# Side-chain chemistry at a nanobody interface with UPF0102 protein BHW58_06005

A surface that mixes charged side chains with aromatic and aliphatic ones poses a twofold problem: a binder must cover the nonpolar patches while accommodating the charges beside them. The target here is UPF0102 protein BHW58_06005 from Alphaproteobacteria, and the binder is a 120-residue nanobody. All structures and outcomes below are computed, and none has been measured.

Target sequence: MKADAKGHWAEFLARLLFRLKGYRIVAVNYVTGRGTNAGEVDFVACRQNVIVFVEVKQRSSLEKAAYAVKSRQQRRIWRAAEAFLQKHPQYAAFDVRFDAVTVCLPFKIRHLPDAFRF

Starting nanobody: EVQLVESGGGLVQPGGSLRLSCAASGFTVSRSLMAWFRQAPGKEREFVAESSPAGRTSYGASVVGRFTMSRDDSKNTVYLQMNSLRAEDTAVYYCAAIAAVKEGFYRLYWGQGTLVTVSS

Computed backbone of the complex, before any changes:
């Protein structure tokens, strides 16, 4: 399976997991800004008064994927949240969470709530 | 109640300097992502600077090398030192924060802005 196909499959599984947990997906592959100040996130999901910005990580093991969170990725997901919430005022009063989903193919998947905290 | 109050804006000549302040209440600056944005008339809001709790700063390409963001945790305040000001720096400058509201949950807060005018 090519890398693009593996990444597409991992993101599909992550969105499916969130839908099974009762979330609605409100954006996919959200990107804003340019260069080193760009924000990006794999998808945005909401449930009740919580909006979650989710990054999907695919690695050879779930432990390695959980430790692969980097400060550059933290900055990009937080920048995406700044831009998304500024443009979508209906979410202004929502509690915001930043999650990761780690995927070890073919079918190991783990949801890591609050994975991008300082 | 969370508040962000910007101050220090004003009229300044090209090449001059100005220091903006953002006093925060209702949350702890030292544990929050703090940022400055600006909006010139007719333009979208533009990222200027950010400072993480770990002390990392980053800057927009248009201001890098001229602007410096800093924190004073004892005063729960962040600053933007703006040097070598240009006419294109004229904008309303907004303080922003992503701050914890409870364990694992955050909110984005904005100040009301302070106007900086760079003109002869």
């Amino acid at each position: 399976m090519k890398a693009d196909a593996k990444g597409h499959w991992a993101e599909f599984l992550a969105r499916l997991l969130f839908r099974l947990k009762g979330y609605r997906i409100v954006a996919v592959n959200y990107v804003t800004g340019r260069g080193t100040n760009a924000g990006e996130v794999d998808f945005v999901a909401c449930r009740q008064n919580v909006i979650v910005f989710v990054e999907v990580k695919q690695r050879s093991s779930l432990e390695k994927a959980a430790y692969a969170v980097k400060s550059r990725q933290q900055r990009r997901i937080w920048r995406a949240a700044e831009a998304f919430l500024q443009k979508h005022p209906q979410y202004a009063a929502f509690d915001v969470r930043f999650d990761a989903v780690t995927v070890c193919l073919p079918f190991k998947i783990r949801h890591l709530p609050d994975a991008f905290r300082f | 109640e969370v508040q962000l109050v910007e101050s220090g804006g004003g009229l300044v000549q090209p090449g001059g300097s100005l220091r903006l302040s953002c006093a925060a209440s209702g949350f702890t600056v030292s544990r929050s992502l703090m940022a400055w944005f600006r909006q010139a008339p007719g333009k979208e809001r533009e990222f200027v600077a950010e400072s993480s709790p770990a002390g990392r700063t980053s800057y927009g390409a248009s201001v890098v090398g001229r602007f410096t963001m800093s924190r004073d945790d004892s005063k729960n305040t962040v600053y933007l030192q703006m040097n070598s000001l240009r006419a294109e720096d004229t904008a309303v400058y907004y303080c922003a924060a992503i701050a914890a509201v409870k364990e694992g949950f955050y909110r984005l807060y904005w100040g009301q802005g302070t106007l900086v005018t760079v003109s002869s």

Numbering is sequential along each chain, with no antibody scheme applied. Mutations are always in the binder. Each candidate is compared with the template, the best design so far. The first template is the starting nanobody, which has no reliably modelled binding position.

## The CDR3 loop

The first candidate carries Y106D, replacing a CDR3 tyrosine whose partners are unknown with a small acid. The modelled interface deteriorates. Neither version docks convincingly, so no contact explains the difference.

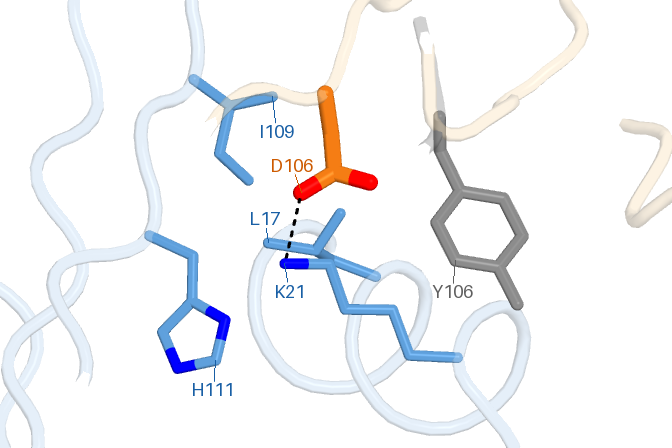
Y106D near target L17, K21, I109 and H111, with the old binder laid onto the new pose; the old side chain is gray, the new one orange and target residues blue. These views use one predicted model apiece and draw its polar contacts as dashes; a bond that most other predictions lack is treated as absent in the text.

Y59L in CDR2 is next paired with Y106F, again at positions without assignable contacts. The pair is predicted to impair binding. Placement remains uncertain, and the effects of the two mutations cannot be separated.

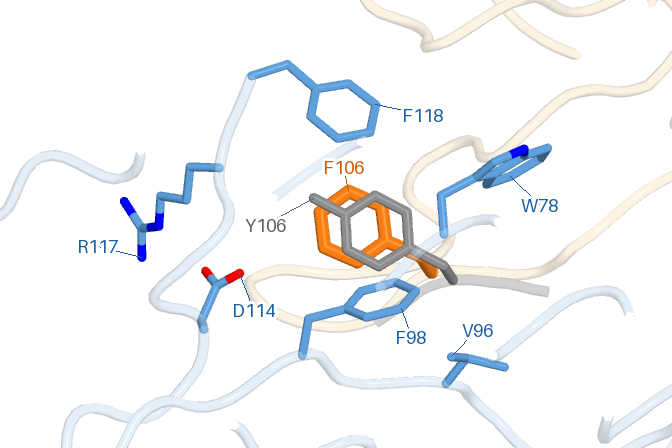
Y106F with target W78, V96, F98 and F118.

F105A and L108T shrink two hydrophobic CDR3 residues, neither with a known partner. The modelled interaction gets weaker. Lost nonpolar surface could be responsible, but there is no dependable pose to support this.

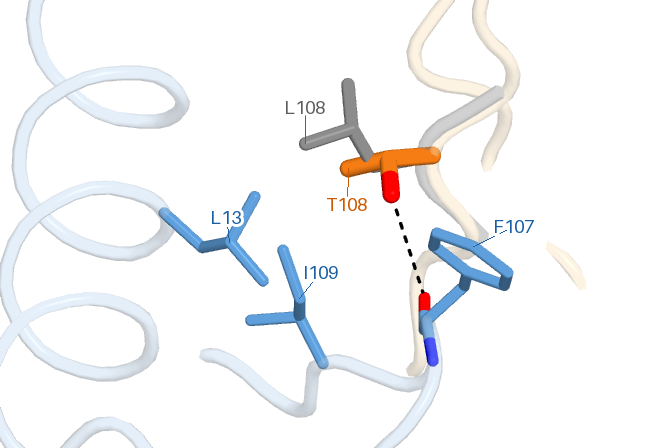
L108T near target L13, F107 and I109, with the old binder laid onto the new pose.

## CDR2 and CDR3 against the target's helices and strands

S58Y in CDR2 and L108F in CDR3 introduce rings at two positions that so far have no defined contacts. The modelled interface improves, and this candidate becomes the template. A credible pose appears, with binder Y58 against target R75. Binder F108 lies among the target's helical A81, E82 and L85 and strand residues V96 and F98. A broad ring plausibly fills this largely nonpolar patch better than leucine, although Y58 may share the credit.

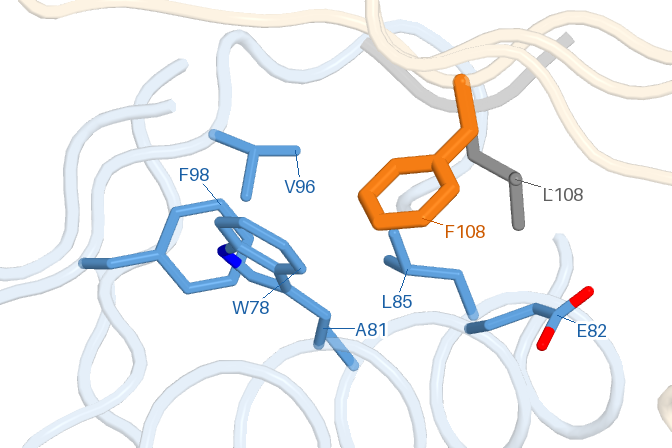
L108F with target W78, A81, E82, L85, V96 and F98.

The reversion F108L alters that ring and comes with F105S, at a phenylalanine resting on target V50, D95 and R97. Binding is predicted to weaken sharply. The binder loses its defined placement even with Y58 present, suggesting that one or both CDR3 rings anchor it.

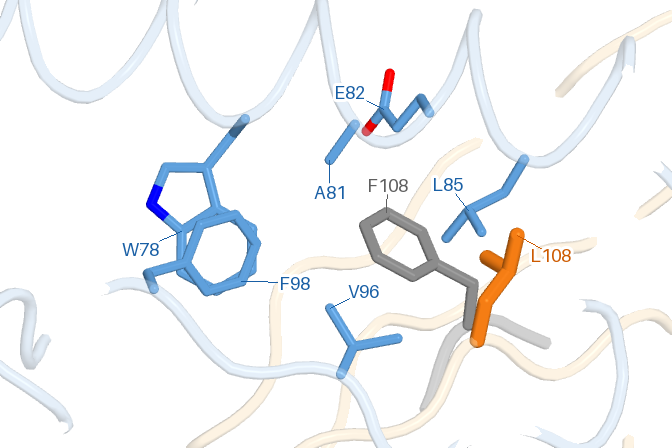
F108L with target W78, A81, E82, L85, V96 and F98.

K102R changes a lysine that forms a salt bridge with target D95, while F105Y adds a hydroxyl to the ring on target V50, D95 and R97. The modelled interaction gets stronger, and both mutations enter the template. Binder R102 keeps the salt bridge, and Y105 keeps the packing while adding a hydrogen bond to target R97. Tyrosine seems suited to this partly polar strand surface, though the arginine may also contribute.

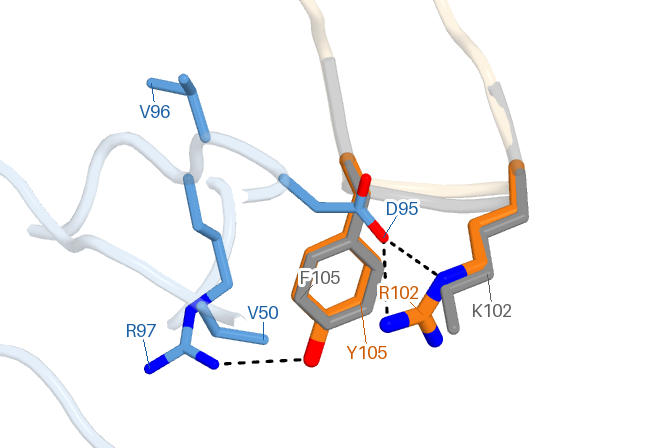
F105Y and K102R with target V50, D95, V96 and R97.

Y105Q replaces that tyrosine, and Y106I replaces its neighbor, which touches target F98 and F118 and makes a backbone-to-backbone hydrogen bond with target V96. The modelled interface deteriorates severely, and no trustworthy pose remains. Isoleucine could in principle keep the backbone bond, so lost ring packing at either position is a likely cause.

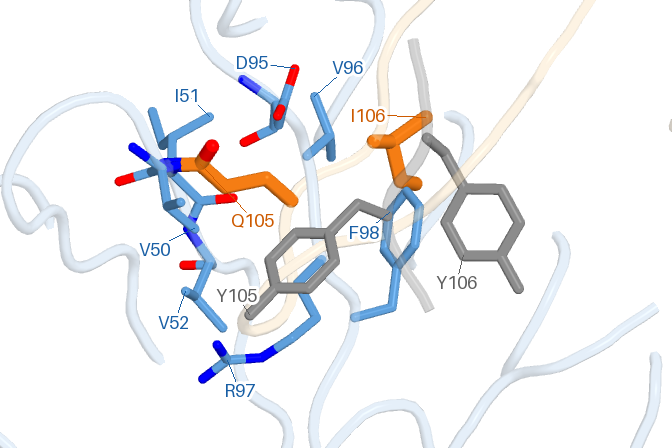
Y106I and Y105Q near target V50, D95, V96, R97 and F98, with the variant laid onto the earlier design's pose.

E50Y changes a CDR2 glutamate lying against target R75, and Y105G removes the side chain on target V50, D95 and R97. Predicted binding is essentially unchanged, and the template stays. The nanobody docks differently, however: its Y50 meets target L16 and R19, hydrogen bonding to the latter, while G105 only grazes target I109. This result therefore does not show that Y105 is dispensable in the template's pose.

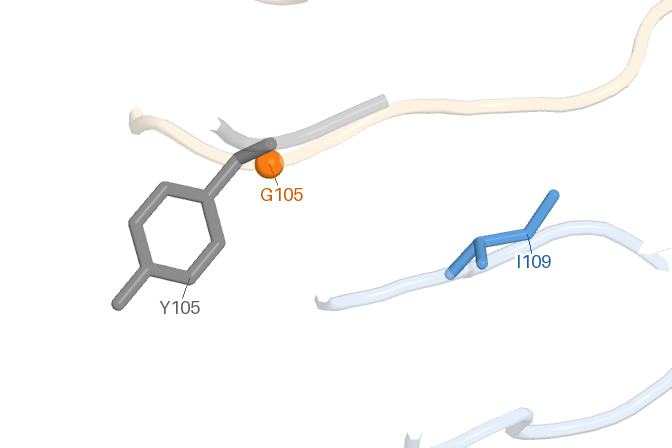
Y105G near target I109, with the old binder laid onto the new pose.

## CDR3 beside the target's C-terminal loop

A100E places an acid at a CDR3 position with no consistent target contact. The modelled interaction holds about level, and the mutation is not retained. Binder E100 forms a salt bridge with target R117, but binder E103 loses its own bridge to that arginine. E100 also approaches the like-charged target D114. One ion pair appears simply to replace another.

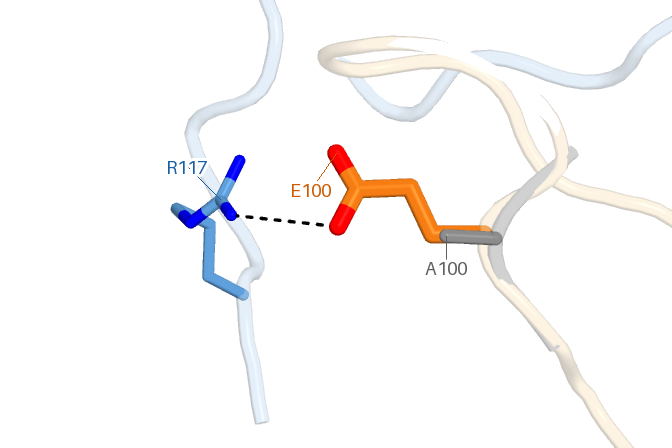
A100E with target R117.

E103Q neutralizes the template's partner for target R117, and Y105K replaces the ring on target V50, D95 and R97. Together they are predicted to weaken binding. Binder Q103 scarcely reaches R117, and K105 retains only the D95 contact. Elsewhere, binder F108 leaves target V96 and F98, and binder E50 approaches the like-charged target E82. The lost ion pair and reduced packing may both matter.

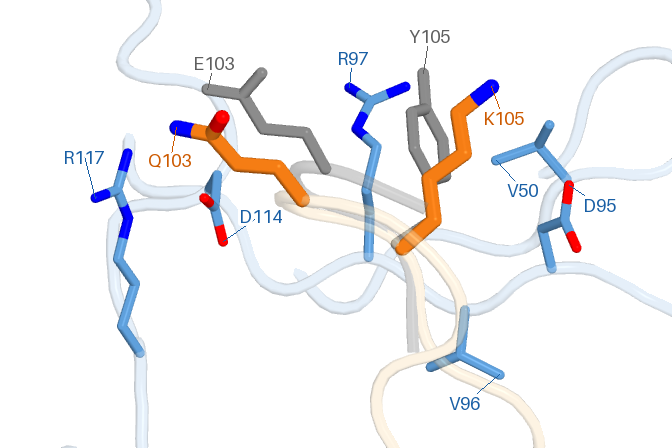
Y105K and E103Q with target V50, D95, R97 and R117.

P53K alters a CDR2 proline touching target F118. It comes with Y106G, at the tyrosine that packs on target F98 and F118 and pairs with the V96 backbone. The modelled interaction gets much weaker, leaving the binder without a reliable placement. Both mutations remove packing against F118, and glycine may also loosen the CDR3 backbone.

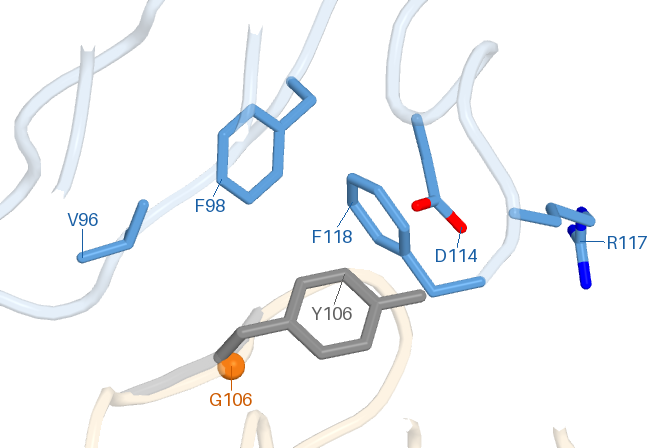
Y106G with target V96, F98 and F118.

## The target's strand edge and aromatic patch

Y105H changes the ring that hydrogen bonds to target R97, and F108Y adds a hydroxyl to the ring among target A81, E82, L85, V96 and F98. This pair is predicted to impair binding greatly. The model no longer settles on a pose. Histidine may cover the strands poorly, or the hydroxyl may be costly to bury; either way, aromatic character alone appears insufficient.

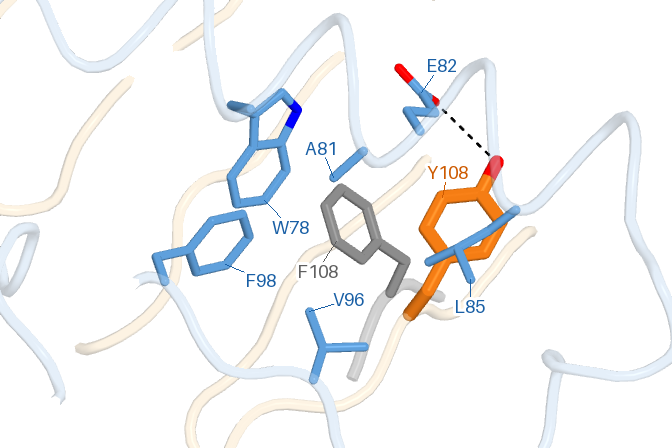
F108Y with target W78, A81, E82, L85, V96 and F98.

R31T changes a CDR1 arginine with no steady partner, and I98L reshapes a CDR3 side chain on target W78 and F118. The modelled interface improves, giving a new template. Binder T31 just brushes target F118, while L98 now touches target F98 as well as W78 and F118. Leucine's branching may fit these rings better, although its effect is not isolated. The gain comes despite binder E103 losing its bridge to target R117 and binder F108 leaving target V96 and F98.

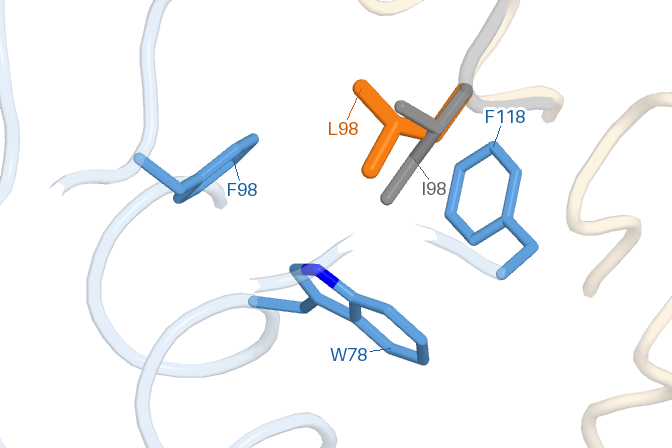
I98L with target W78, F98 and F118.

L33R puts a charge in place of a CDR1 leucine on target W78 and F118, and Y58D swaps the ring on target R75 for an acid. The modelled interaction gets weaker. Binder R33 keeps the packing and hydrogen bonds to target Q74, and D58 forms a salt bridge with R75. Binder Y106 also gains a hydrogen bond to the target F118 backbone, while binder P53 loses contact with that residue. The new polar bonds may not repay the cost of stripping water from the charges.

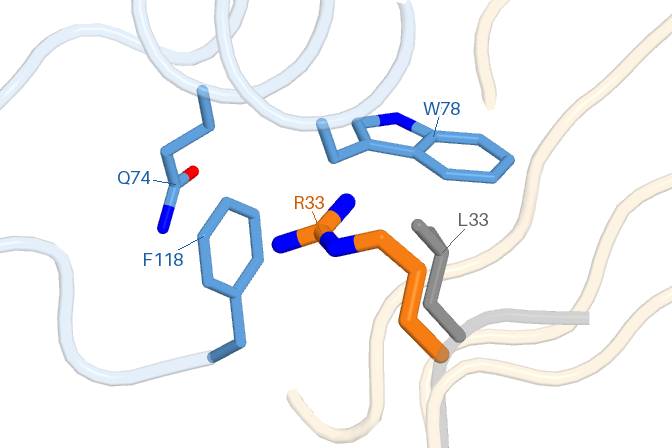
L33R with target Q74, W78 and F118.

F108G alone removes the ring now lying on target A81, E82 and L85. Predicted binding weakens drastically. Glycine makes only glancing contact with target L85 and V96, and binder R107 loses its hydrogen bond to the target A93 backbone. A new salt bridge between binder E50 and target R75 does not make up the loss. This single mutation is the clearest evidence that F108 acts as an anchor.

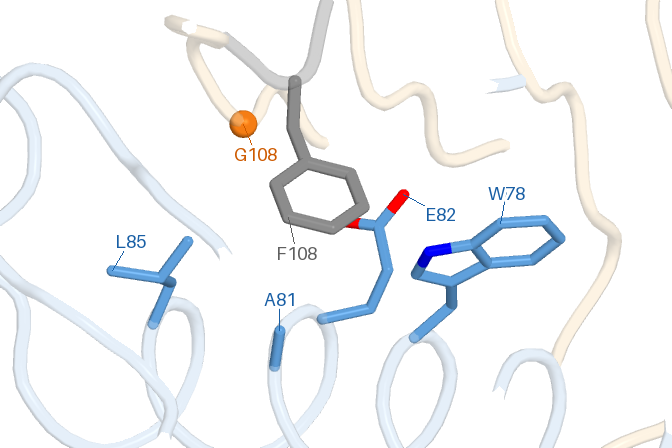
F108G with target W78, A81, E82 and L85.

A100E is tried again on the current template, where the alanine still lacks a steady partner. It is predicted to strengthen binding and is kept. Binder E100 lies near the like-charged target D114 with no salt bridge, while binder R107 gains a hydrogen bond to the target F94 backbone. The glutamate's own contacts do not explain the gain, which may reflect a small adjustment of CDR3.

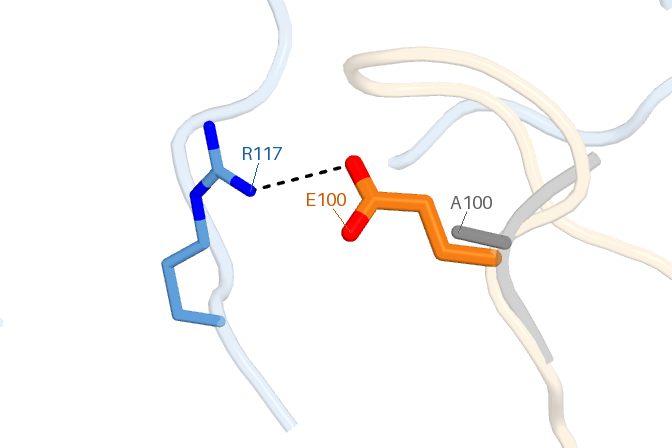
A100E with target R117.

## The resulting interface

The best design carries R31T, S58Y, I98L, A100E, K102R, F105Y and L108F. Its modelled interface is greatly improved over the start and is predicted with confidence.

Final nanobody: EVQLVESGGGLVQPGGSLRLSCAASGFTVSTSLMAWFRQAPGKEREFVAESSPAGRTYYGASVVGRFTMSRDDSKNTVYLQMNSLRAEDTAVYYCAALAEVREGYYRFYWGQGTLVTVSS

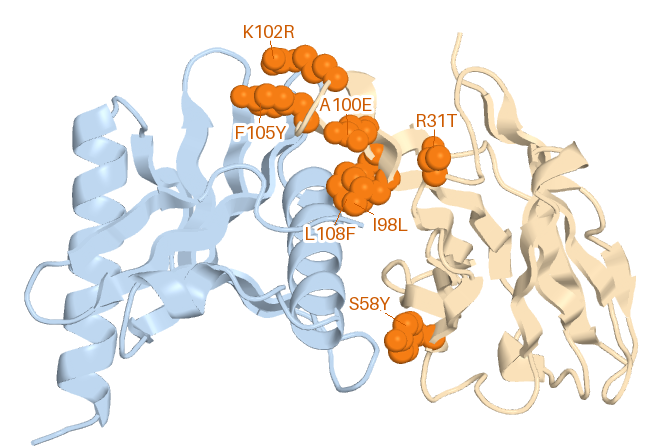
The whole final complex, with the target pale blue, the binder pale orange and side chains that differ from the start as orange spheres.

The predictions favor nonpolar cover for the target's W78, F98 and F118, supplied by binder L33, P53, L98 and Y106, with framework F37 and F47 also meeting W78. The best-supported single choice is phenylalanine at binder position 108, against target W78, A81, E82 and L85.

Along the target's strand edge, the models favor tyrosine at binder 105 for V50, D95 and R97, and tyrosine at 106, whose backbone pairs with V96. Basic side chains at binder 102 and 107 complement target D95. On the helix, binder Y58 covers target R75, and binder E50 pairs with target R79. Glutamate at binder 100 helps only in the later template.

In this pose, the predictions argue against shrinking the rings at binder 105, 106 and 108, or trading hydrophobic packing for charge merely to add a salt bridge. Most of those changes were tested in pairs, so the individual preferences remain provisional.